Target, a peptidyl-prolyl cis-trans isomerase from Pseudomonadota: MTSKLQFQDLTIGTGKTAERGALITAHYTGYLPDGTVFDSSHHRGQPFEAVIGTGRVIKGWDVGVLGGEYAQKIGYQAQVENPANLIAMQVGGKRKLIVPSHLAYGERQIGKIPPNSDLTFEIELLDVKTRD

Starting design, a 77-residue minibinder: MKKVKMTRKEFKKLMKKLAEDFPVIYVTHMNMLKQNGVTKLNNADPEELGKAIDEMTDEELQKAIDLYFEYMEKLSQ

Here is the predicted structure of the unmutated complex.
């Protein structure tokens, strides 16, 4: 059990930086605490798309992709382990997130995910589209 | 595009299967519905989802169905 979002950059991306409100394209794999895969974009055979930083995805993704400066802006800095080291993801990056349940699905049971589950995600950022 | 017709029972079954197989997509879709004015489904766990679908007007239900298939079609491209 953890109370803060933890992260590990597996690959530092060199492409476009994710920003609040951007449409991101990503591959992901999600794991239960026992290591069982509960979801993967690879299993669908298609990347995942979502707008980031606007509540379309769980808070752990919004914070984990957009970084510690975003977390501070929305008042979540204390919810992140070492937030100064959590930089916004760039295209080509791969990041592991350990997401406490209150930043994931909380007390809800979603399919095979029990209530109050801390979840691990590996996220590979494939594309970022902004409106500028 | 073309509207997909389905019953409330069929839509409940579809959403339950989505939550089981692809929770990330399910939760993202639920949040998208909320942001598009389908607020009865907001953050409902799968058991609460059935009650929310039963309480929707026909217009709300069709909007939720349309948004689901538009989203899934985009993901398949």
């Amino acid at each position: 059990m953890t109370s803060k979002l933890q992260f590990q950059d597996l690959t530092i991306g060199t492409g476009k930086t994710a920003e609040r409100g951007a449409l991101i394209t990503a591959h992901y794999t999600g794991y239960l605490p026992d290591g069982t895969v509960f979801d993967s974009s690879h299993h669908r055979g298609q990347p995942f798309e979502a707008v980031i930083g606007t509540g379309r995805v769980i808070k752990g993704w919004d914070v984990g992709v957009l970084g510690g400066e975003y977390a501070q802006k929305i008042g979540y800095q204390a919810q992140v382990e070492n937030p100064a080291n959590l930089i916004a993801m760039q295209v080509g990056g791969k990041r592991k997130l350990i997401v406490p349940s209150h930043l994931a699905y909380g007390e809800r049971q979603i399919g095979k995910i029990p209530p109050n589950s801390d979840l691990t995600f590996e996220i590979e950022l494939l594309d970022v589209k902004t409106r500028d | 595009m073309k509207k997909v017709k389905m019953t409330r029972k069929e839509f409940k079954k579809l959403m339950k299967k989505l939550a089981e197989d692809f929770p990330v997509i399910y939760v993202t879709h639920m949040n998208m519905l909320k942001q598009n004015g389908v607020t009865k489904l907001n953050n409902a766990d799968p058991e609460e989802l059935g009650k929310a679908i039963d309480e929707m007007t026909d217009e709300e239900l069709q909007k939720a169905i349309d948004l689901y298939f538009e989203y899934m079609e985009k993901l398949s491209q």

The site on the target combines hydrophobic residues (Tyr28, Phe38, Phe48, Tyr105, Ile110 and Ile113) with charged ones (Asp39, Arg44, Glu49, Arg56 and Arg108). The binder meets it mainly through helix 2, where Pro23, Val24, Val27 and Thr28 rest against the aromatic rings, and Asn31 and Gln35 hydrogen-bond to the target's Thr54–Arg56 loop. Helices 1, 3 and 4 and the binder's loops supply further contacts.

All structures, and all calls on whether binding rises, falls or holds, come from computation rather than measurement. Each mutant is made from, and compared with, the current lead, meaning the best design so far. Residues belong to the binder unless assigned to the target.

## Mutant 1

Tyr26→Gln, Thr28→Ser and Asn31→Ile together greatly weaken predicted binding relative to the starting design. In that design's helix 2, Tyr26 touches target Ile110, Thr28 lies against target Phe48 and Arg56, and Asn31 hydrogen-bonds to the backbone of target Gly55 and Arg56. The mutant cannot be placed reliably on the target. Loss of nonpolar surface and of the amide may contribute, but their effects cannot be separated.

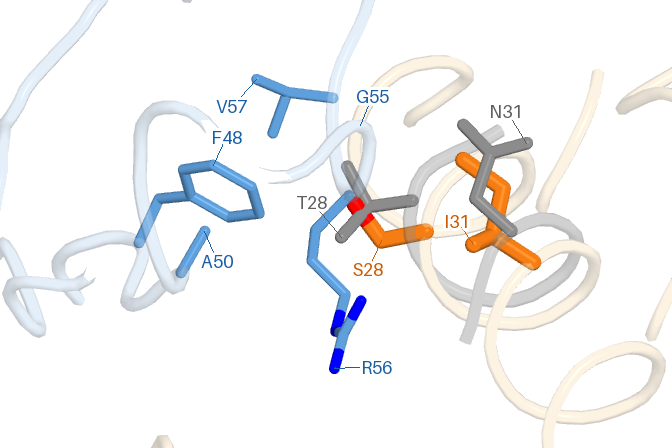
Asn31→Ile and Thr28→Ser, with old side chains in gray, new ones in orange, and target residues including Phe48, Gly55 and Arg56 in blue. Dashes in these pictures mark polar contacts in a single prediction; only those that persist from model to model count as bonds in the text.

## Mutant 2

With Ile25→Leu, predicted binding stays about where it was, and the mutation is not kept. Ile25 in helix 2 rests on target Arg44, and leucine preserves this contact while also reaching target Phe48. Elsewhere, Asp45 and Pro46 lose touch with target Arg108 and Ile110, respectively, which may offset the gain.

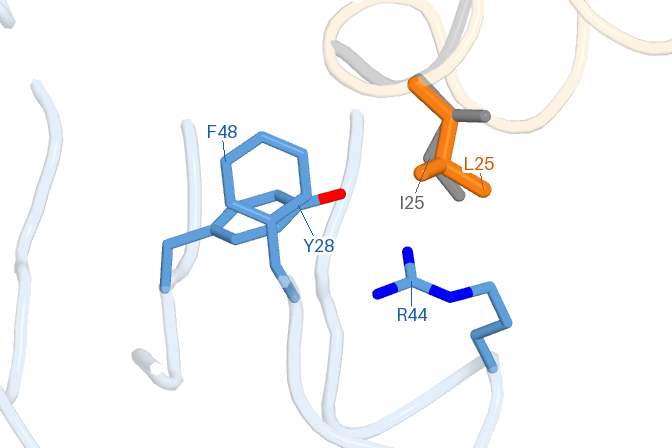
Ile25→Leu beside target Tyr28, Arg44 and Phe48.

## Mutant 3

Against the current lead, the mutant with Pro23→Asp, Val24→Glu and Leu75→Ile loses heavily on predicted affinity. Pro23 nestles among target Phe38, Asp39, Tyr105, Ile110 and Ile113, while Val24 meets target Tyr28, Asp39 and Phe48. Leu75 in helix 4 only grazes the target. No dependable binding mode emerges for the mutant, plausibly because carboxylates are costly to bury among hydrophobic residues and beside target Asp39.

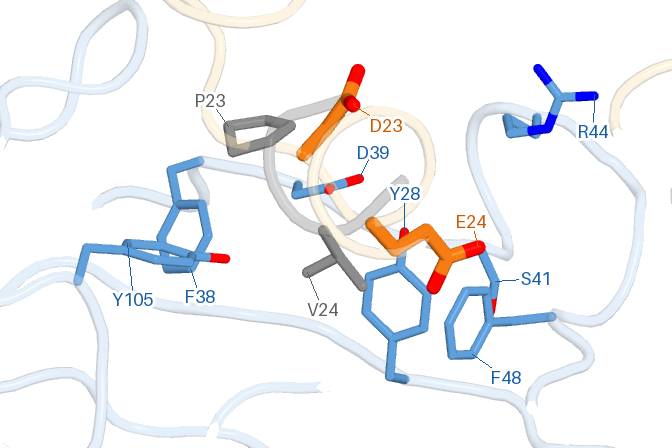
Val24→Glu and Pro23→Asp overlaid on the earlier design's pose, near target Tyr28, Phe38, Asp39 and Phe48.

## Mutant 4

Phe22→Trp improves predicted binding, and this mutant becomes the current lead. Phe22, in the loop before helix 2, lies against target Asp39 and Arg44, whereas tryptophan lies against target His43 and Arg44. The larger indole probably offers a better surface for the histidine ring and the arginine side chain. The gain comes despite Pro23 losing contact with target Tyr105.

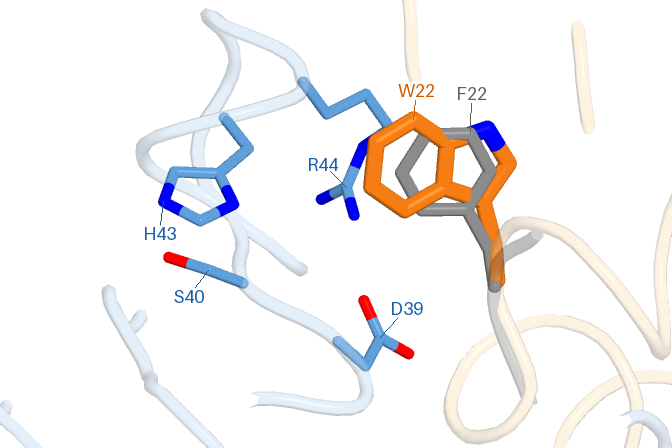
Phe22→Trp with target Asp39, Ser40, His43 and Arg44.

## Mutant 5

With Asp21→Met, Val24→Glu and Asn31→Gly, modelled binding gets much worse. In the lead, Asp21 in helix 1 only brushes target Phe38 and Asp39, Val24 sits against target Tyr28, Asp39 and Phe48, and Asn31 bonds to the target's backbone. The mutant's position is uncertain. Glutamate at 24, shared with mutant 3, is a reasonable suspect, although it is not tested alone.

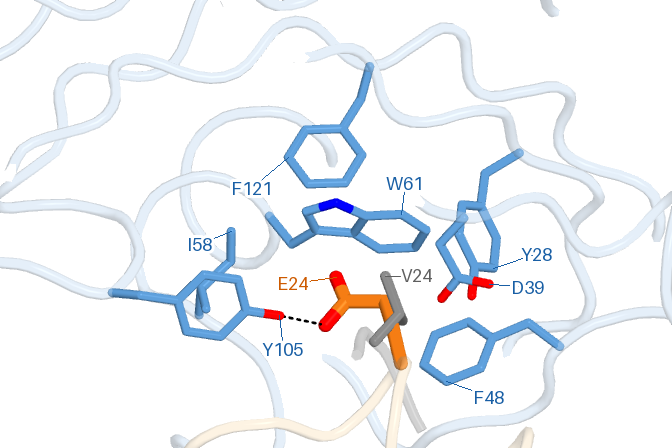
Val24→Glu among target Tyr28, Asp39, Phe48, Trp61 and Phe121.

## Mutant 6

The Glu20→Pro mutant loses to the current lead on computed affinity. Both residues, late in helix 1, make only glancing contact with target Gly111 and Lys112, so local contacts do not explain the result. Proline may strain the helix and shift the binder, which would fit the loss of packing between Gln35 and target Arg56.

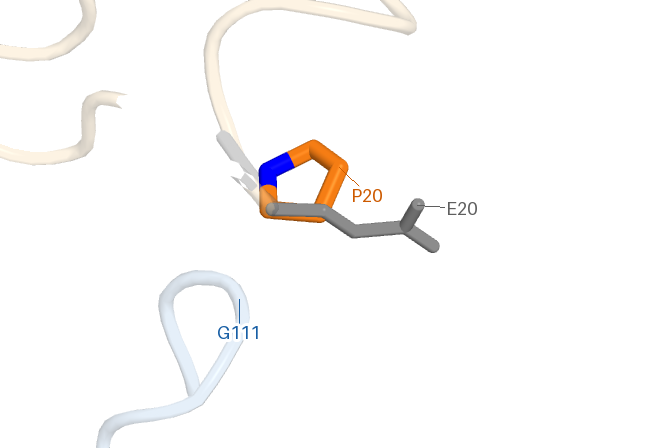
Glu20→Pro near target Gly111.

## Mutant 7

Trp22→His, Val27→Tyr and Ala44→Glu leave predicted binding essentially unchanged, so the lead stands. His22 gives up target His43 but hydrogen-bonds to target Asp39 and Arg44. Tyr27 keeps target Tyr105 and exchanges target Ile110 for Val57 and Ile58. Glu44, in a loop, adds a salt bridge to target Arg108, while Met32 loses target Arg56. The new polar bonds may only repay the lost packing and the cost of shedding water.

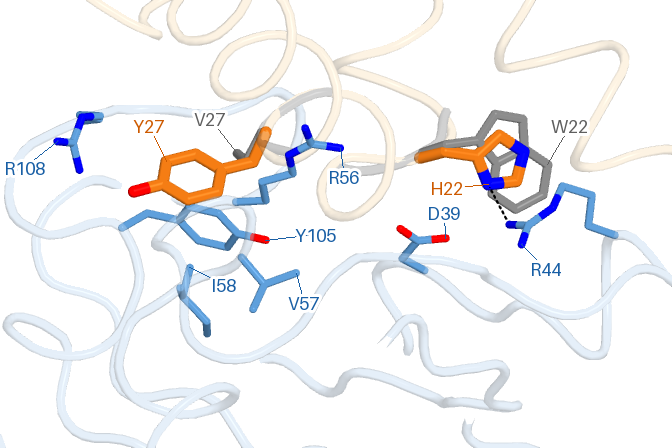
Val27→Tyr and Trp22→His with target Asp39, Arg44, Val57, Ile58 and Tyr105.

## Mutant 8

With Asn31→Gly alone, computed binding holds roughly steady, and the lead is retained. Glycine forfeits the hydrogen bonds to the backbone of target Gly55 and Arg56. Val27 and Thr28 also lose target Ile110 and Arg56, respectively, while Asn43 gains target Arg108. The Asn31 bonds therefore appear dispensable, which points toward the other mutations in mutant 5 as the source of its decline.

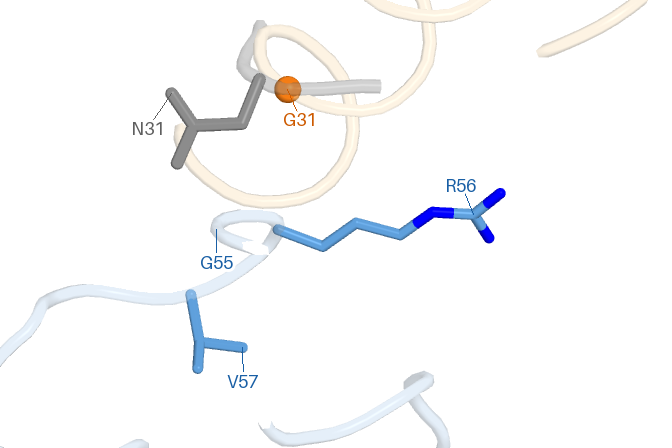
Asn31→Gly beside target Gly55, Arg56 and Val57.

## Mutant 9

Against the current lead, the combination of Pro23→Tyr, Val27→Leu and Asn42→Asp loses by a wide margin on predicted affinity. In the lead, Pro23 fits against target Phe38, Asp39, Ile110 and Ile113, Val27 touches target Tyr105 and Ile110, and loop residue Asn42 has no lasting contact. The mutant yields no trustworthy complex, perhaps because larger side chains crowd this face of helix 2.

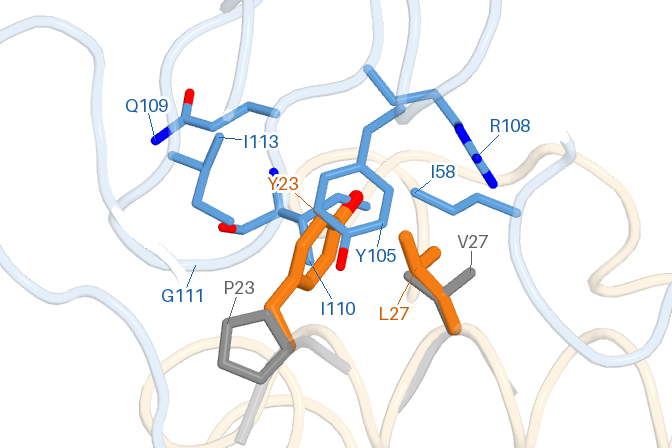
Pro23→Tyr and Val27→Leu overlaid on the earlier design's pose, near target Ile58, Tyr105, Ile110 and Ile113.

## Mutant 10

Pro23→Met, Met32→Lys and Leu75→Phe sharply weaken predicted binding. No reliable arrangement is found, so any explanation rests on the lead's contacts. Methionine may fit poorly where the compact proline meets target Phe38 and Ile113, and lysine brings positive charge to where Met32 lies against target Arg56. Leu75 only skims target Gln46 and Glu49 in the lead.

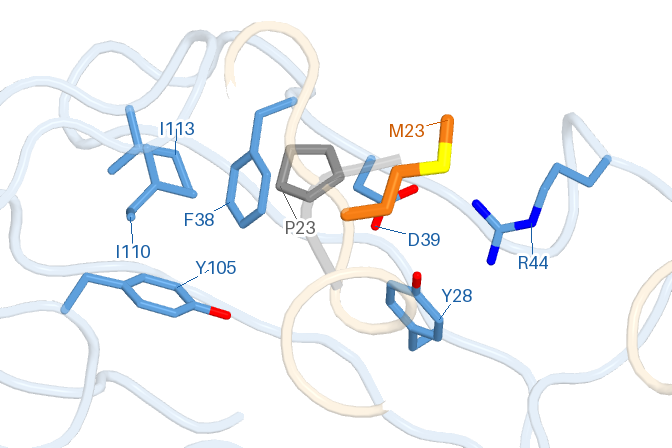
Pro23→Met among target Phe38, Asp39, Tyr105, Ile110 and Ile113.

## Mutant 11

With Pro23→Ile, Ile25→Phe and Met32→Glu, expected binding gets far worse. Ile23 keeps the proline's hydrophobic partners, adds target Tyr105 and bonds through its backbone to target Asp39. Glu32 gains a salt bridge with target Arg56, and the Asp21 backbone bonds to target Arg44. However, Phe25 leaves target Arg44 and scarcely reaches Phe48, while Trp22 and Val24 stop packing against target His43 and Asp39, respectively. Disturbed packing around the start of helix 2 may outweigh the added bonds.

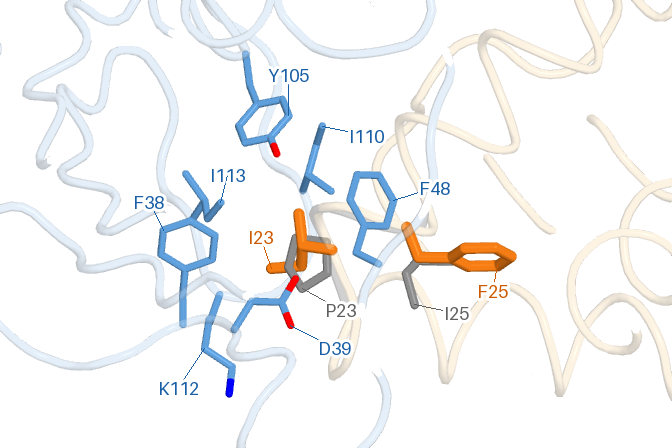
Pro23→Ile and Ile25→Phe with target Phe38, Asp39, Phe48, Tyr105 and Ile113.

## Mutant 12

The mutant with Val27→Gln, Gln35→Tyr and Met72→Leu falls far behind the current lead on predicted affinity. Its placement on the target is unresolved. Glutamine puts a polar group where Val27 meets target Tyr105 and Ile110, and tyrosine replaces the amide that bonds to target Arg56 and the backbone of target Thr54. Either change could be costly, whereas Met72 in helix 4 has no persistent target contact to lose.

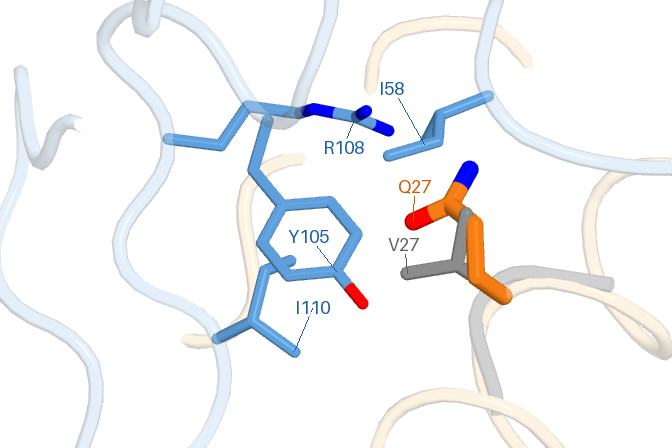
Val27→Gln overlaid on the earlier design's pose, near target Ile58, Tyr105, Arg108 and Ile110.

## Mutant 13

Lys74→Leu strengthens predicted binding and joins Trp22 in the current lead. Lys74 in helix 4 hardly reaches target Glu49 and forms no salt bridge despite the opposite charge. Leucine packs against that glutamate, presumably along the nonpolar part of its side chain. A nearby acid thus need not call for a basic partner.

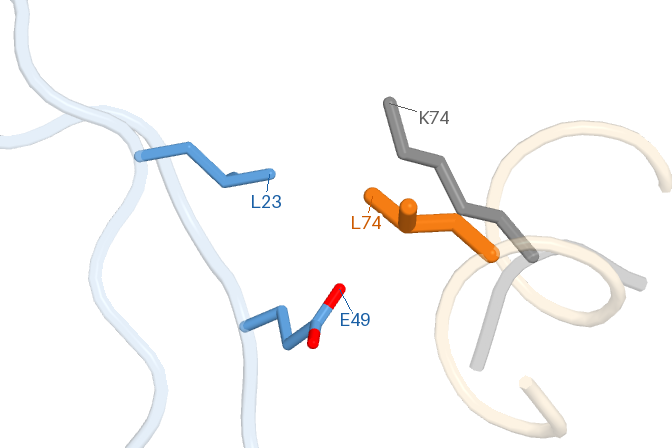
Lys74→Leu with target Leu23 and Glu49.

## Mutant 14

With Val24→Leu, modelled binding stays about the same, and valine is retained. Leucine keeps the contacts with target Tyr28 and Phe48 and the hydrogen bond from its backbone to target Asp39, but trades packing against that aspartate for target Trp61. Pro23 also regains target Tyr105. The aromatic pocket seems to accept a slightly larger aliphatic group without rewarding it.

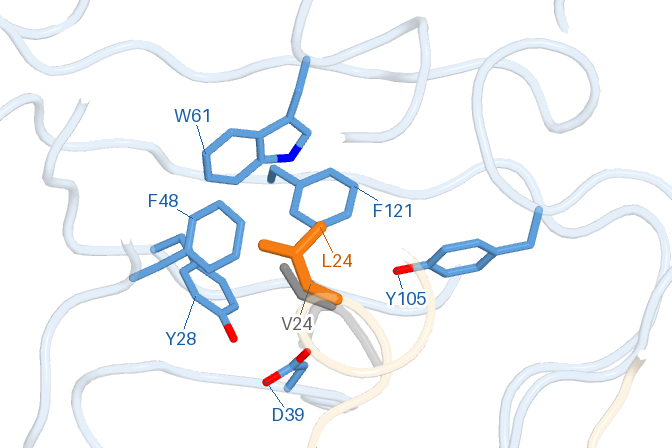
Val24→Leu among target Tyr28, Asp39, Phe48 and Trp61.

## Mutant 15

Against the current lead, the Pro23→Tyr mutant loses heavily on computed affinity. The proline's fit against target Phe38, Asp39, Ile110 and Ile113 gives way to a complex that cannot be modelled with confidence. This mutation alone is enough to produce the kind of decline seen in mutant 9. Tyrosine is probably too bulky here, and it lacks the backbone constraint that suits proline to the start of a helix.

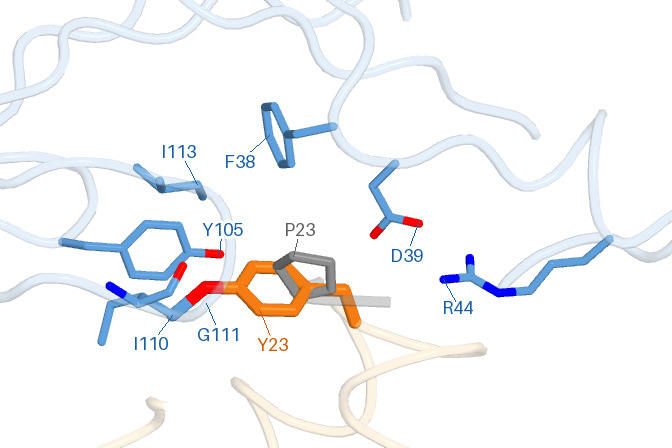
Pro23→Tyr with target Phe38, Asp39, Tyr105, Ile110 and Ile113.

## Mutant 16

Trp22→Glu, Ala44→Trp and Pro46→Thr leave predicted binding about level with the lead and are not carried forward. Glu22 replaces packing against target His43 and Arg44 with a salt bridge to that arginine. Trp44 reaches target Ile58, Tyr105 and Arg108, where alanine makes little contact. Thr46 in helix 3 keeps target Ile110 and hydrogen-bonds to the backbone of target Gln109 and Gly111. These gains may balance the loss of the indole at 22.

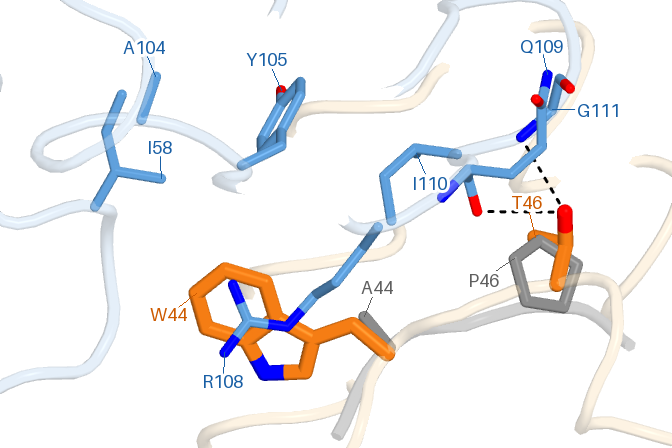
Ala44→Trp and Pro46→Thr with target Ile58, Tyr105, Arg108, Gln109 and Gly111.

## Mutant 17

With Glu20→Asp, Met30→Phe and Asn43→Ser, predicted binding gets better, and all three enter the current lead. Where loop residue Asn43 only grazes target Arg108, serine packs against it and forms a hydrogen bond, and Asp45 also gains contact with it. Asp20 loses the salt bridge to target Lys112 that Glu20 makes in the preceding lead, and Pro23 and Val27 lose target Ile110. Position 30 in helix 2 has no stable target contact before or after. Closer engagement of target Arg108 is a plausible cause, but no mutation is isolated.

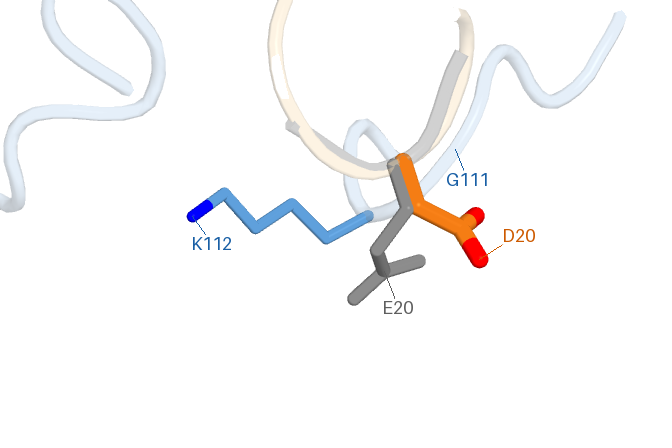
Glu20→Asp near target Gly111 and Lys112.

## Mutant 18

The Leu75→Phe mutant trails the current lead on predicted affinity. Leu75 in helix 4 now rests on target Phe48 and Glu49. Phenylalanine keeps both, adds target Pro47 and makes a backbone hydrogen bond to target Gln46. These added contacts do not account for the decline, showing that a larger contact area is not necessarily a better one.

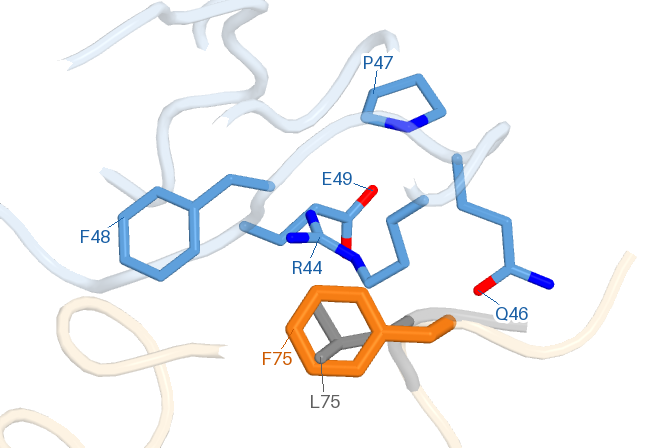
Leu75→Phe with target Gln46, Pro47, Phe48 and Glu49.

## Mutant 19

Leu74→Met leaves computed binding effectively unchanged, so leucine stays. Both side chains lie against target Glu49, suggesting that this helix 4 position benefits from nonpolar surface without requiring one exact shape.

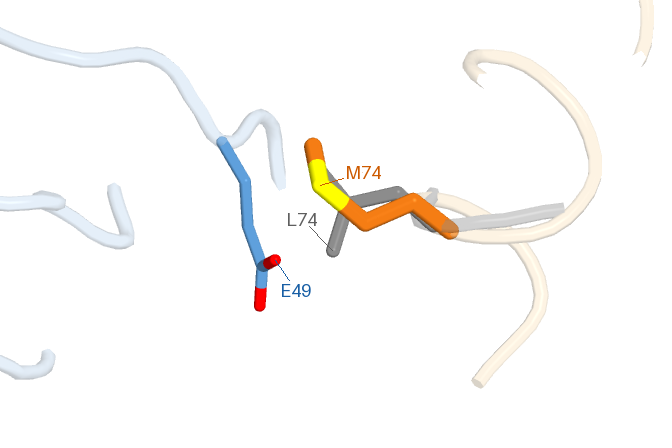
Leu74→Met beside target Glu49.

## The resulting design

The best design overall is mutant 17: MKKVKMTRKEFKKLMKKLADDWPVIYVTHFNMLKQNGVTKLNSADPEELGKAIDEMTDEELQKAIDLYFEYMELLSQ

It carries Glu20→Asp, Phe22→Trp, Met30→Phe, Asn43→Ser and Lys74→Leu. Its predicted binding is far better than that of the starting design, and its interface is modelled with confidence.

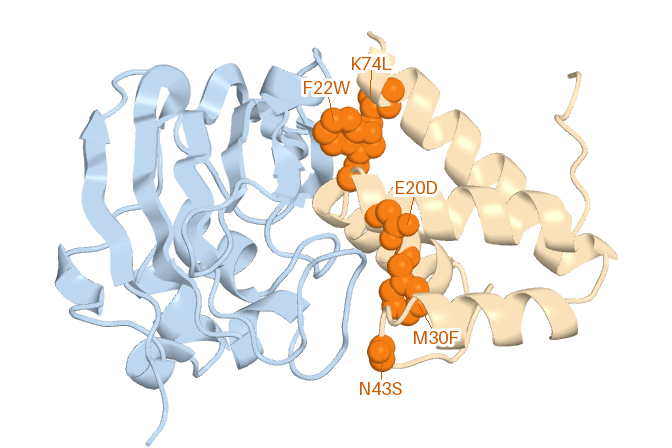
The whole final complex, with the target in pale blue, the binder in pale orange, and side chains that differ from the start as orange spheres.

The predictions favor a helix 2 that presents compact, nonpolar side chains to the target's aromatic residues: proline at 23 against target Phe38 and Ile113, and valine or leucine at 24 against target Tyr28 and Phe48. Val27 covers target Tyr105, while Thr28, Met32 and Gln35 engage target Arg56, although these positions change only in combinations. Around this core, single mutants support tryptophan at 22 against target His43 and Arg44, leucine or methionine at 74 against target Glu49, and leucine over phenylalanine at 75. Serine at 43, bonded to target Arg108, is favored together with Asp20 and Phe30.

The predictions disfavor proline at 20 and every mutant that replaces Pro23 or places glutamate at 24, though among the changes at 23 and 24 only Pro23→Tyr is shown to be harmful alone. Mutants that add salt bridges at best match the lead, and the hydrogen bonds of Asn31 can go at little predicted cost. The favored course is to preserve the close hydrophobic fit at 23 and 24 and to refine the packing around it.